Recognition of a CBS domain protein by a helical minibinder

The surface covered by this binder is formed by helices and adjoining loops of a CBS domain-containing protein from Actinomycetota, and it mixes nonpolar side chains with several arginines. The binder is a 90-residue helical protein that meets it with its first two helices and the loop between them.

Target sequence: MPLVSDVMTRSLLTISAEAKLGEAAQRMEERGVGAVVVLEGERVAAILTERDVLKAVAAGQDGSALITDWMTRHPDTIEPTDTTDHAAALMIHGGFRHLPVVEEGRVVGILSIRDLMRVALEDRAPRGV

Starting binder sequence: SRMMERFLRRLEVLVDRVYEIFPAYTMSEAQRALELAVRFFQRGYRILEENARNEEDVQRLLNEFSRAAEDFLPDLRRLKKEFKEERERQ

Here is the predicted structure of the unmutated complex.
Amino acid sequence: MPLVSDVMTRSLLTISAEAKLGEAAQRMEERGVGAVVVLEGERVAAILTERDVLKAVAAGQDGSALITDWMTRHPDTIEPTDTTDHAAALMIHGGFRHLPVVEEGRVVGILSIRDLMRVALEDRAPRGV
Amino acid sequence: SRMMERFLRRLEVLVDRVYEIFPAYTMSEAQRALELAVRFFQRGYRILEENARNEEDVQRLLNEFSRAAEDFLPDLRRLKKEFKEERERQ
């Protein structure tokens, strides 16, 4: 069973708390990721997801909106030594699709439910039955 | 792989429905229900992987998976009720 550290994305996309929604969306699209993280030092202060961008647009906002109005402050986190099964259950139970990975108070990666599903599908070995 | 990514796109729709069902579960119940959901996803992908010989097969099997999911979702909703009854008995 894979650990969070085996699956997480180590190269986080980060963004300034002062950024606008359009910049965040552009950077997510360019990197092919669904979330950006706001840091205070090495610590996670907030997360903004593609679903947050969608909610903003549905509420009539455009790219000039501030990310601080739509980001989640102090998001739930997980540790690199947790199992991927636990991470998926936490996401589903908590209703969120991304988890920053934190070790000793410092962000070291990020997980998405899509990555966990891919791993689940890839991790099954052919069986003789 | 390309087949995996196409399956994942179909699976994302189903996962959205799962997120709508699960908010009332305890963590333990979510783990139990997720095991069932993952087995269903894995079976669907294995069928696709083992049986698709060309693009027409891939499209047909993806559609069959989507249709089978309509039967699977009521099973998950029924688990929610069963879990609630189990909690009330404990």
């Amino acid at each position: 069973m894979p650990l969070v550290s085996d699956v997480m994305t180590r190269s986080l996309l980060t963004i300034s708390a002062e950024a606008k929604l359009g910049e965040a969306a552009q950077r997510m699209e360019e990197r092919g990721v669904g979330a950006v993280v706001v840091l205070e030092g090495e610590r996670v202060a907030a997360i903004l997801t593609e679903r947050d961008v969608l909610k903003a647009v549905a509420a009539g906002q455009d790219g000039s909106a501030l990310i601080t109005d739509w980001m989640t402050r102090h998001p739930d986190t997980i540790e690199p030594t947790d199992t991927t099964d636990h991470a998926a259950a936490l996401m589903i139970h908590g209703g969120f699709r991304h988890l920053p990975v934190v070790e000793e108070g410092r962000v070291v990666g990020i997980l998405s439910i899509r990555d966990l599903m891919r791993v689940a599908l890839e991790d099954r070995a052919p069986r003789g039955v | 792989s390309r087949m995996m990514e196409r399956f994942l796109r179909r699976l994302e729709v189903l996962v959205d429905r799962v997120y709508e069902i699960f908010p009332a579960y305890t963590m333990s119940e979510a783990q139990r229900a997720l095991e069932l959901a993952v087995r269903f996803f894995q079976r669907g992908y294995r069928i696709l992987e083992e049986n698709a010989r060309n693009e027409e097969d891939v499209q047909r099997l993806l559609n069959e998976f989507s249709r089978a999911a309509e039967d699977f979702l009521p099973d998950l909703r029924r688990l929610k009720k069963e879990f609630k009854e189990e909690r009330e008995r404990q």

Every structure and outcome here comes from computation, and none from an assay. Substitutions are always in the binder, and each variant is built on and compared with the best design so far.

The first variant, E5L, replaces a glutamate in the first helix that forms a salt bridge with target R118. With E5L, predicted binding weakens sharply. The binder can no longer be placed reliably, which suggests that it depends on a charge pair that leucine cannot make.

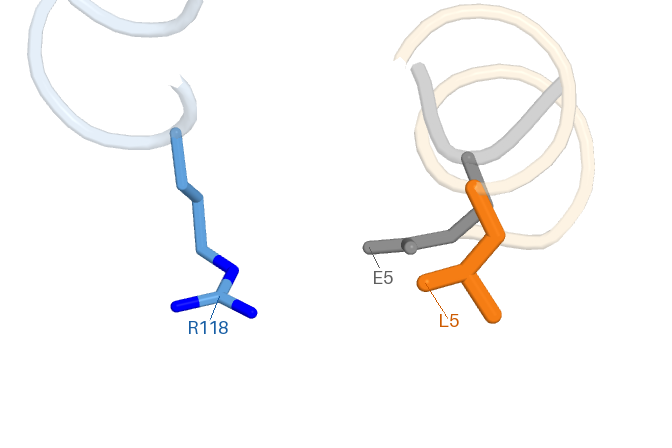
E5L beside target R118, with the old side chain in gray, the new one in orange and the target in blue. Dashes in these pictures mark polar contacts in a single prediction; only those that persist from model to model count as bonds in the text.

One turn along, L8V alters a leucine resting against target M117, R118 and L121. If tested, this variant should come out far behind the starting design. No dependable complex emerges, perhaps because the shorter, branched valine cannot span those side chains.

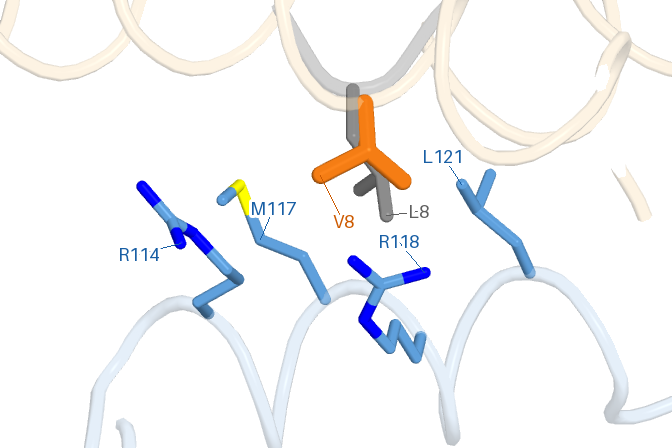
L8V among target R114, M117, R118 and L121.

In the second helix, F41E and E49R together change a ring that contacts target M117 and a glutamate paired with target R124. This variant is predicted to bind much more loosely, and its placement is uncertain. A charge against methionine and an arginine facing another arginine are both plausible costs, but their effects cannot be separated.

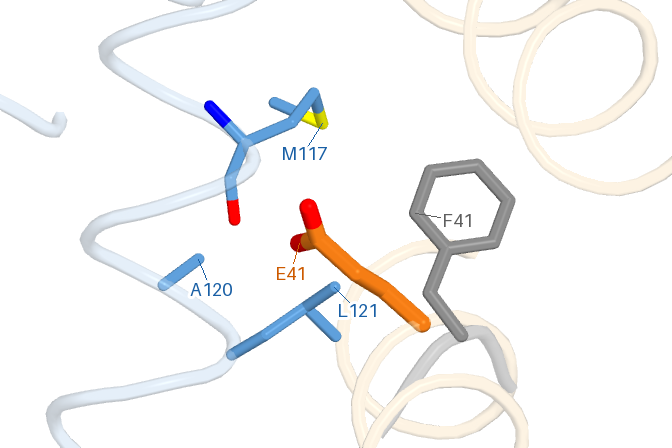
F41E, laid onto the earlier design's pose, near target M117, A120 and L121.

M27Y replaces a methionine at the start of the second helix that lies against target A89, L90 and H93. With M27Y, modelled binding holds steady, and methionine is retained. The tyrosine contacts target H86 and A89 and hydrogen bonds to H86, while its backbone bonds to H93, apparently an even exchange.

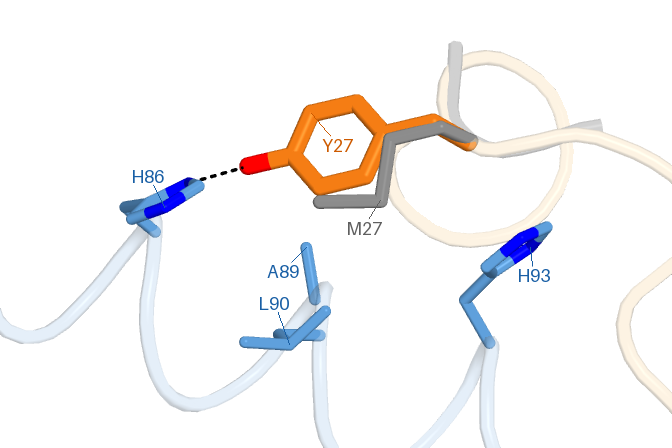
M27Y with target H86, A89, L90 and H93.

Q31V changes a second-helix glutamine that only grazes target A89. The variant is expected to fall far behind the starting design, and it has no reliable bound arrangement. Valine's poor fit to helices may contribute, but the contacts do not explain so large a loss.

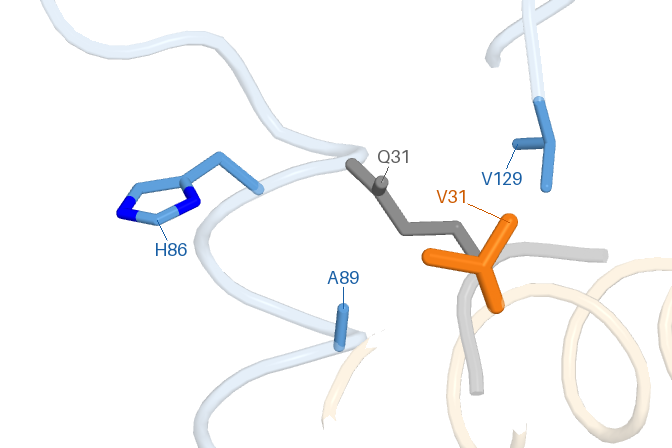
Q31V near target H86, A89 and V129.

R9D reverses the charge of a first-helix residue that has no lasting contact with the target. The variant is predicted to bind more tightly and becomes the best design so far. D9 forms a salt bridge with target R114, which binder E5 and L8 now also engage, although binder F22 leaves target I92 and binder E49 leaves target R124. An acid probably suits this arginine-rich surface better than another positive charge.

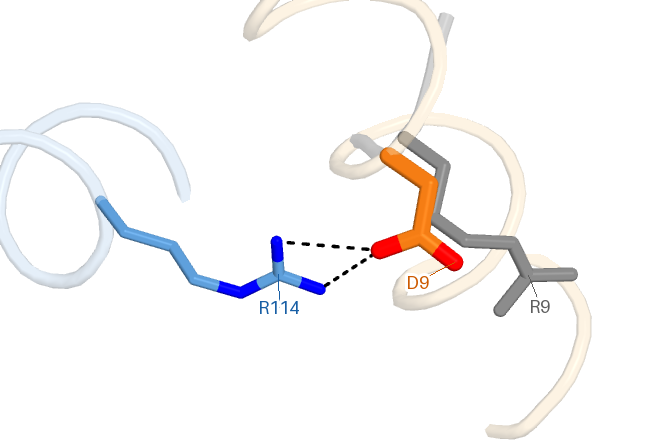
R9D beside target R114.

The next variant combines D16A, at a first-helix aspartate bridging target R51 and R97, with A30L, at a second-helix alanine against target I92 and H93. With this pair, computed binding weakens greatly, and the binder's position becomes uncertain. Lost salt bridges, crowding by leucine, or both could be responsible.

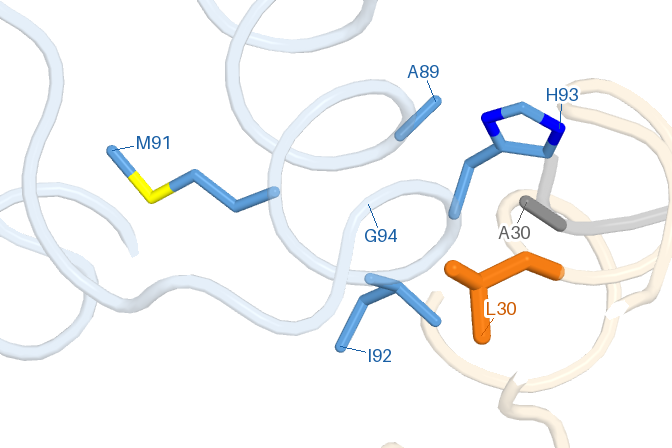
A30L, laid onto the earlier design's pose, with target A89, M91, I92, H93 and G94.

L11M exchanges a first-helix leucine that touches target M117. If tested, it should come out level with the best design so far, and it is not carried forward. Methionine keeps the same partner while a few contacts shift elsewhere, so either nonpolar side chain seems adequate.

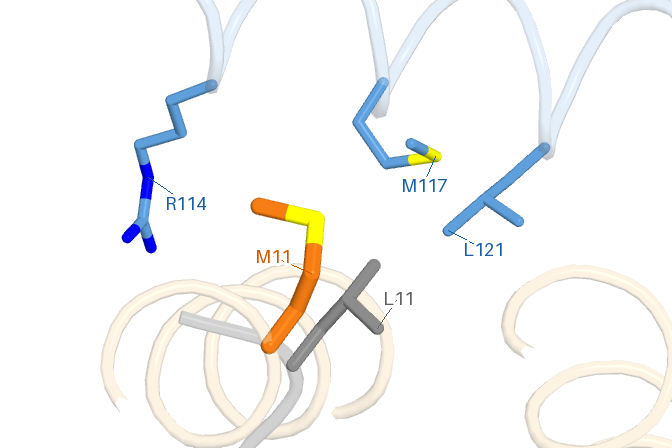
L11M with target R114, M117 and L121.

L34W enlarges a second-helix residue that contacts target A88. The modelled binder holds the target more tightly, and W34 joins D9 in the best design so far. The tryptophan reaches target D85, A88, I92, I113, L116 and M117 and hydrogen bonds to D85, while binder V38 gains contact with target A120. The indole appears to fill a broad hollow that leucine leaves partly empty, with a polar partner at the rim for its NH group.

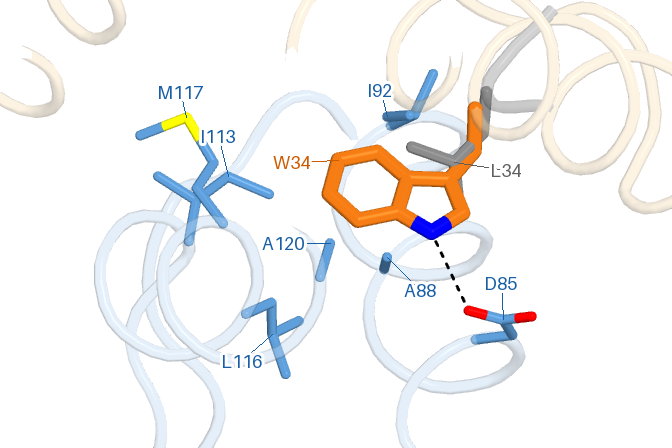
L34W among target D85, A88, I92, I113, L116, M117 and A120.

L8A shortens the leucine that now lies across target R114, M117 and R118. With L8A, predicted binding drops steeply. Alanine only brushes R114, and the salt bridge from binder E5 to target R118 disappears, as does the contact of binder Y45 with target L121. Together with L8V, this suggests that the position needs leucine's reach.

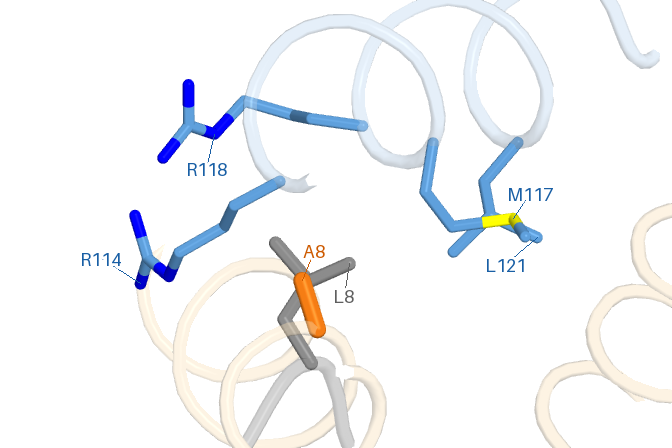
L8A with target R114, M117, R118 and L121.

D9L puts a nonpolar side chain in place of the aspartate paired with target R114. This variant is expected to trail the best design so far. Leucine scarcely meets R114, and the backbone hydrogen bond from binder E5 to that arginine is lost. Since aspartate outperforms both arginine and leucine, the negative charge itself probably helps, beyond the mere removal of a positive one.

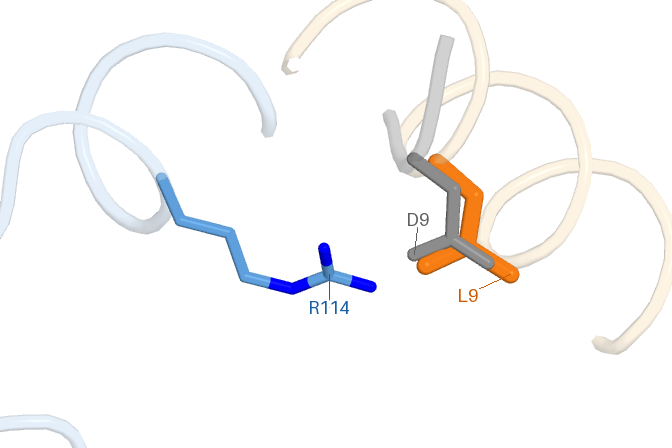
D9L beside target R114.

In the connecting loop, Y25P replaces a tyrosine that by now makes only glancing contact with target H93. The variant is computed to bind more tightly, and P25 is carried forward with D9 and W34. Proline settles against target I92 and H93, and its backbone hydrogen bonds to H93, while binder W34 loses contact with target I113. A better seated loop is a likely explanation.

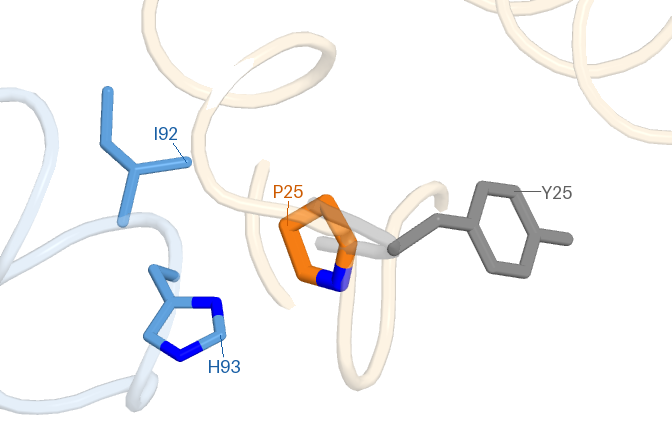
Y25P with target I92 and H93.

P25L then replaces that proline, which sits against target I92 and H93. With P25L, predicted binding is essentially unchanged, and proline stays. Leucine gives up the side-chain contacts but keeps the backbone hydrogen bond to H93. The advantage over tyrosine may therefore lie in the close approach of the backbone more than in the proline ring.

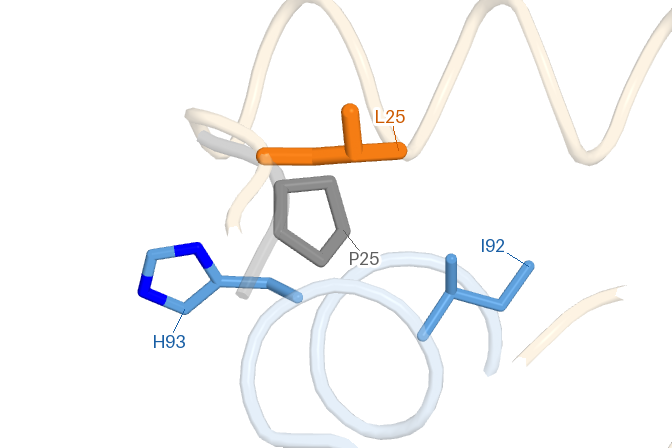
P25L with target I92 and H93.

Q42R changes a second-helix glutamine that hydrogen bonds to the backbone of target A120, and it comes with D71E, at a third-helix position with no regular target contact. If tested, the pair should finish even with the best design so far, and neither is kept. R42 preserves the bond and adds one to the backbone of target D123, but it lies near the positive charge of target R127, so the effects may cancel. E71 stays out of the interface.

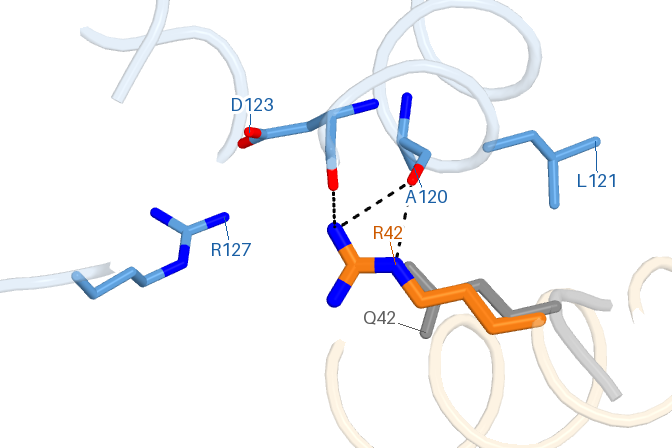
Q42R near target A120, L121, D123 and R127.

A30V adds bulk to the alanine tucked against target A89, I92 and H93. This variant is predicted to bind more loosely. Valine touches the same residues, but binder P25 loses target I92 and binder V15 loses target M117. The larger side chain probably nudges the binder out of a close fit.

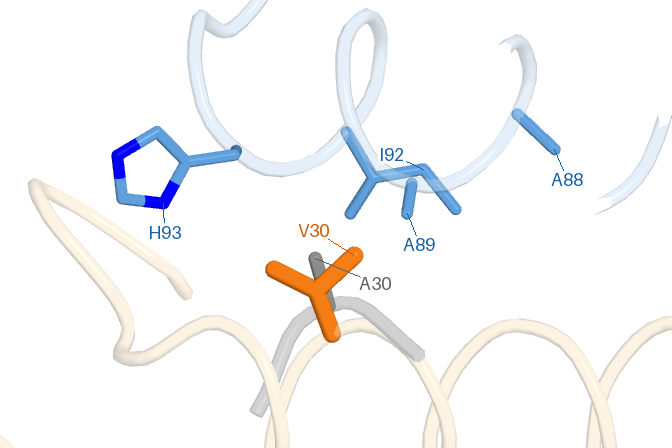
A30V among target A88, A89, I92 and H93.

M27Q puts a polar side chain in place of the methionine contacting target A89, L90 and H93. With M27Q, computed binding stays about the same, and methionine again remains. Glutamine keeps only the H93 contact. As with tyrosine, the position seems to tolerate quite different chemistry.

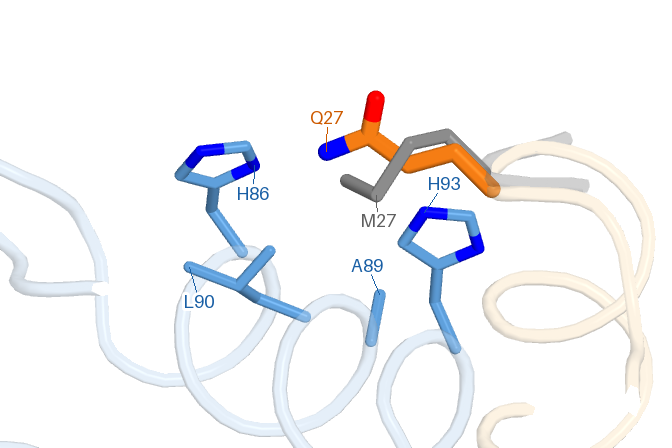
M27Q with target H86, A89, L90 and H93.

A33I and A37L enlarge two second-helix alanines, neither in steady contact with the target. The pair is expected to come out ahead of the best design so far, and both are carried forward. I33 rests against target I92, which L37 just brushes. Fuller burial of that nonpolar side chain may account for the gain, though neither substitution is examined alone.

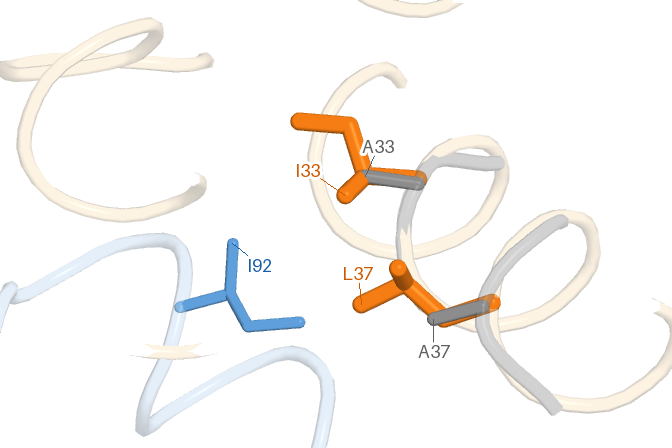
A33I and A37L beside target I92.

M27S and A30Q together alter the methionine against target A89, L90 and H93 and the alanine against target A89, I92 and H93. The modelled variant holds the target more loosely and is set aside. S27 loses regular contact, while Q30 keeps alanine's partners and hydrogen bonds to H93, and the backbone bond from binder P25 to H93 disappears. Crowding at position 30 would agree with A30V, but the small serine may share the blame.

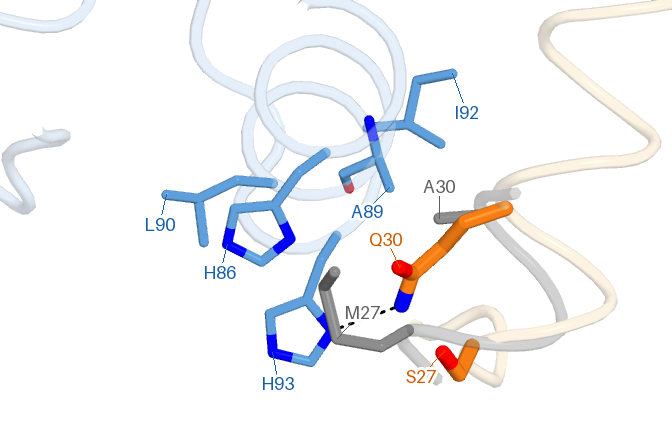
M27S and A30Q with target H86, A89, L90, I92 and H93.

The best design overall carries R9D, Y25P, A33I, L34W and A37L. It is predicted to bind far better than the starting design, and its interface is modelled with confidence.

Final binder sequence: SRMMERFLDRLEVLVDRVYEIFPAPTMSEAQRIWELLVRFFQRGYRILEENARNEEDVQRLLNEFSRAAEDFLPDLRRLKKEFKEERERQ

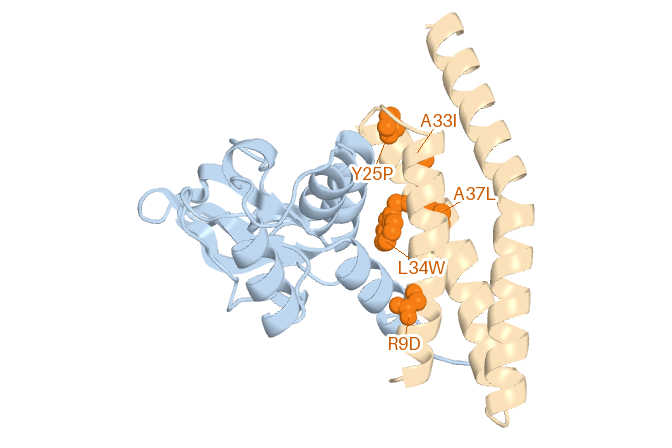
The final complex, with the target in pale blue, the binder in pale orange and the side chains that differ from the start as orange spheres.

Against this target, the predictions favor a first helix that offers acids to the target's arginines: E5 to R114 and R118, D9 and E12 to R114, and D16 to R51 and R97. Single substitutions support this at binder positions 5 and 9. Among these charges, position 8 is best served by a full-length leucine, while position 11 accepts leucine or methionine. On the second helix, the predictions favor tryptophan at 34, between target D85 and M117, and larger aliphatic residues at 33 and 37, as a pair, beside target I92. In the loop, proline or leucine at 25 lets the backbone bond to target H93, and nearby position 27 accepts methionine, tyrosine or glutamine.

The predictions disfavor removing the acids at binder positions 5 and 9, shortening L8, enlarging A30 and placing valine at 31. They also suggest keeping D16 and the nonpolar F41, although the evidence for those two comes only from paired substitutions.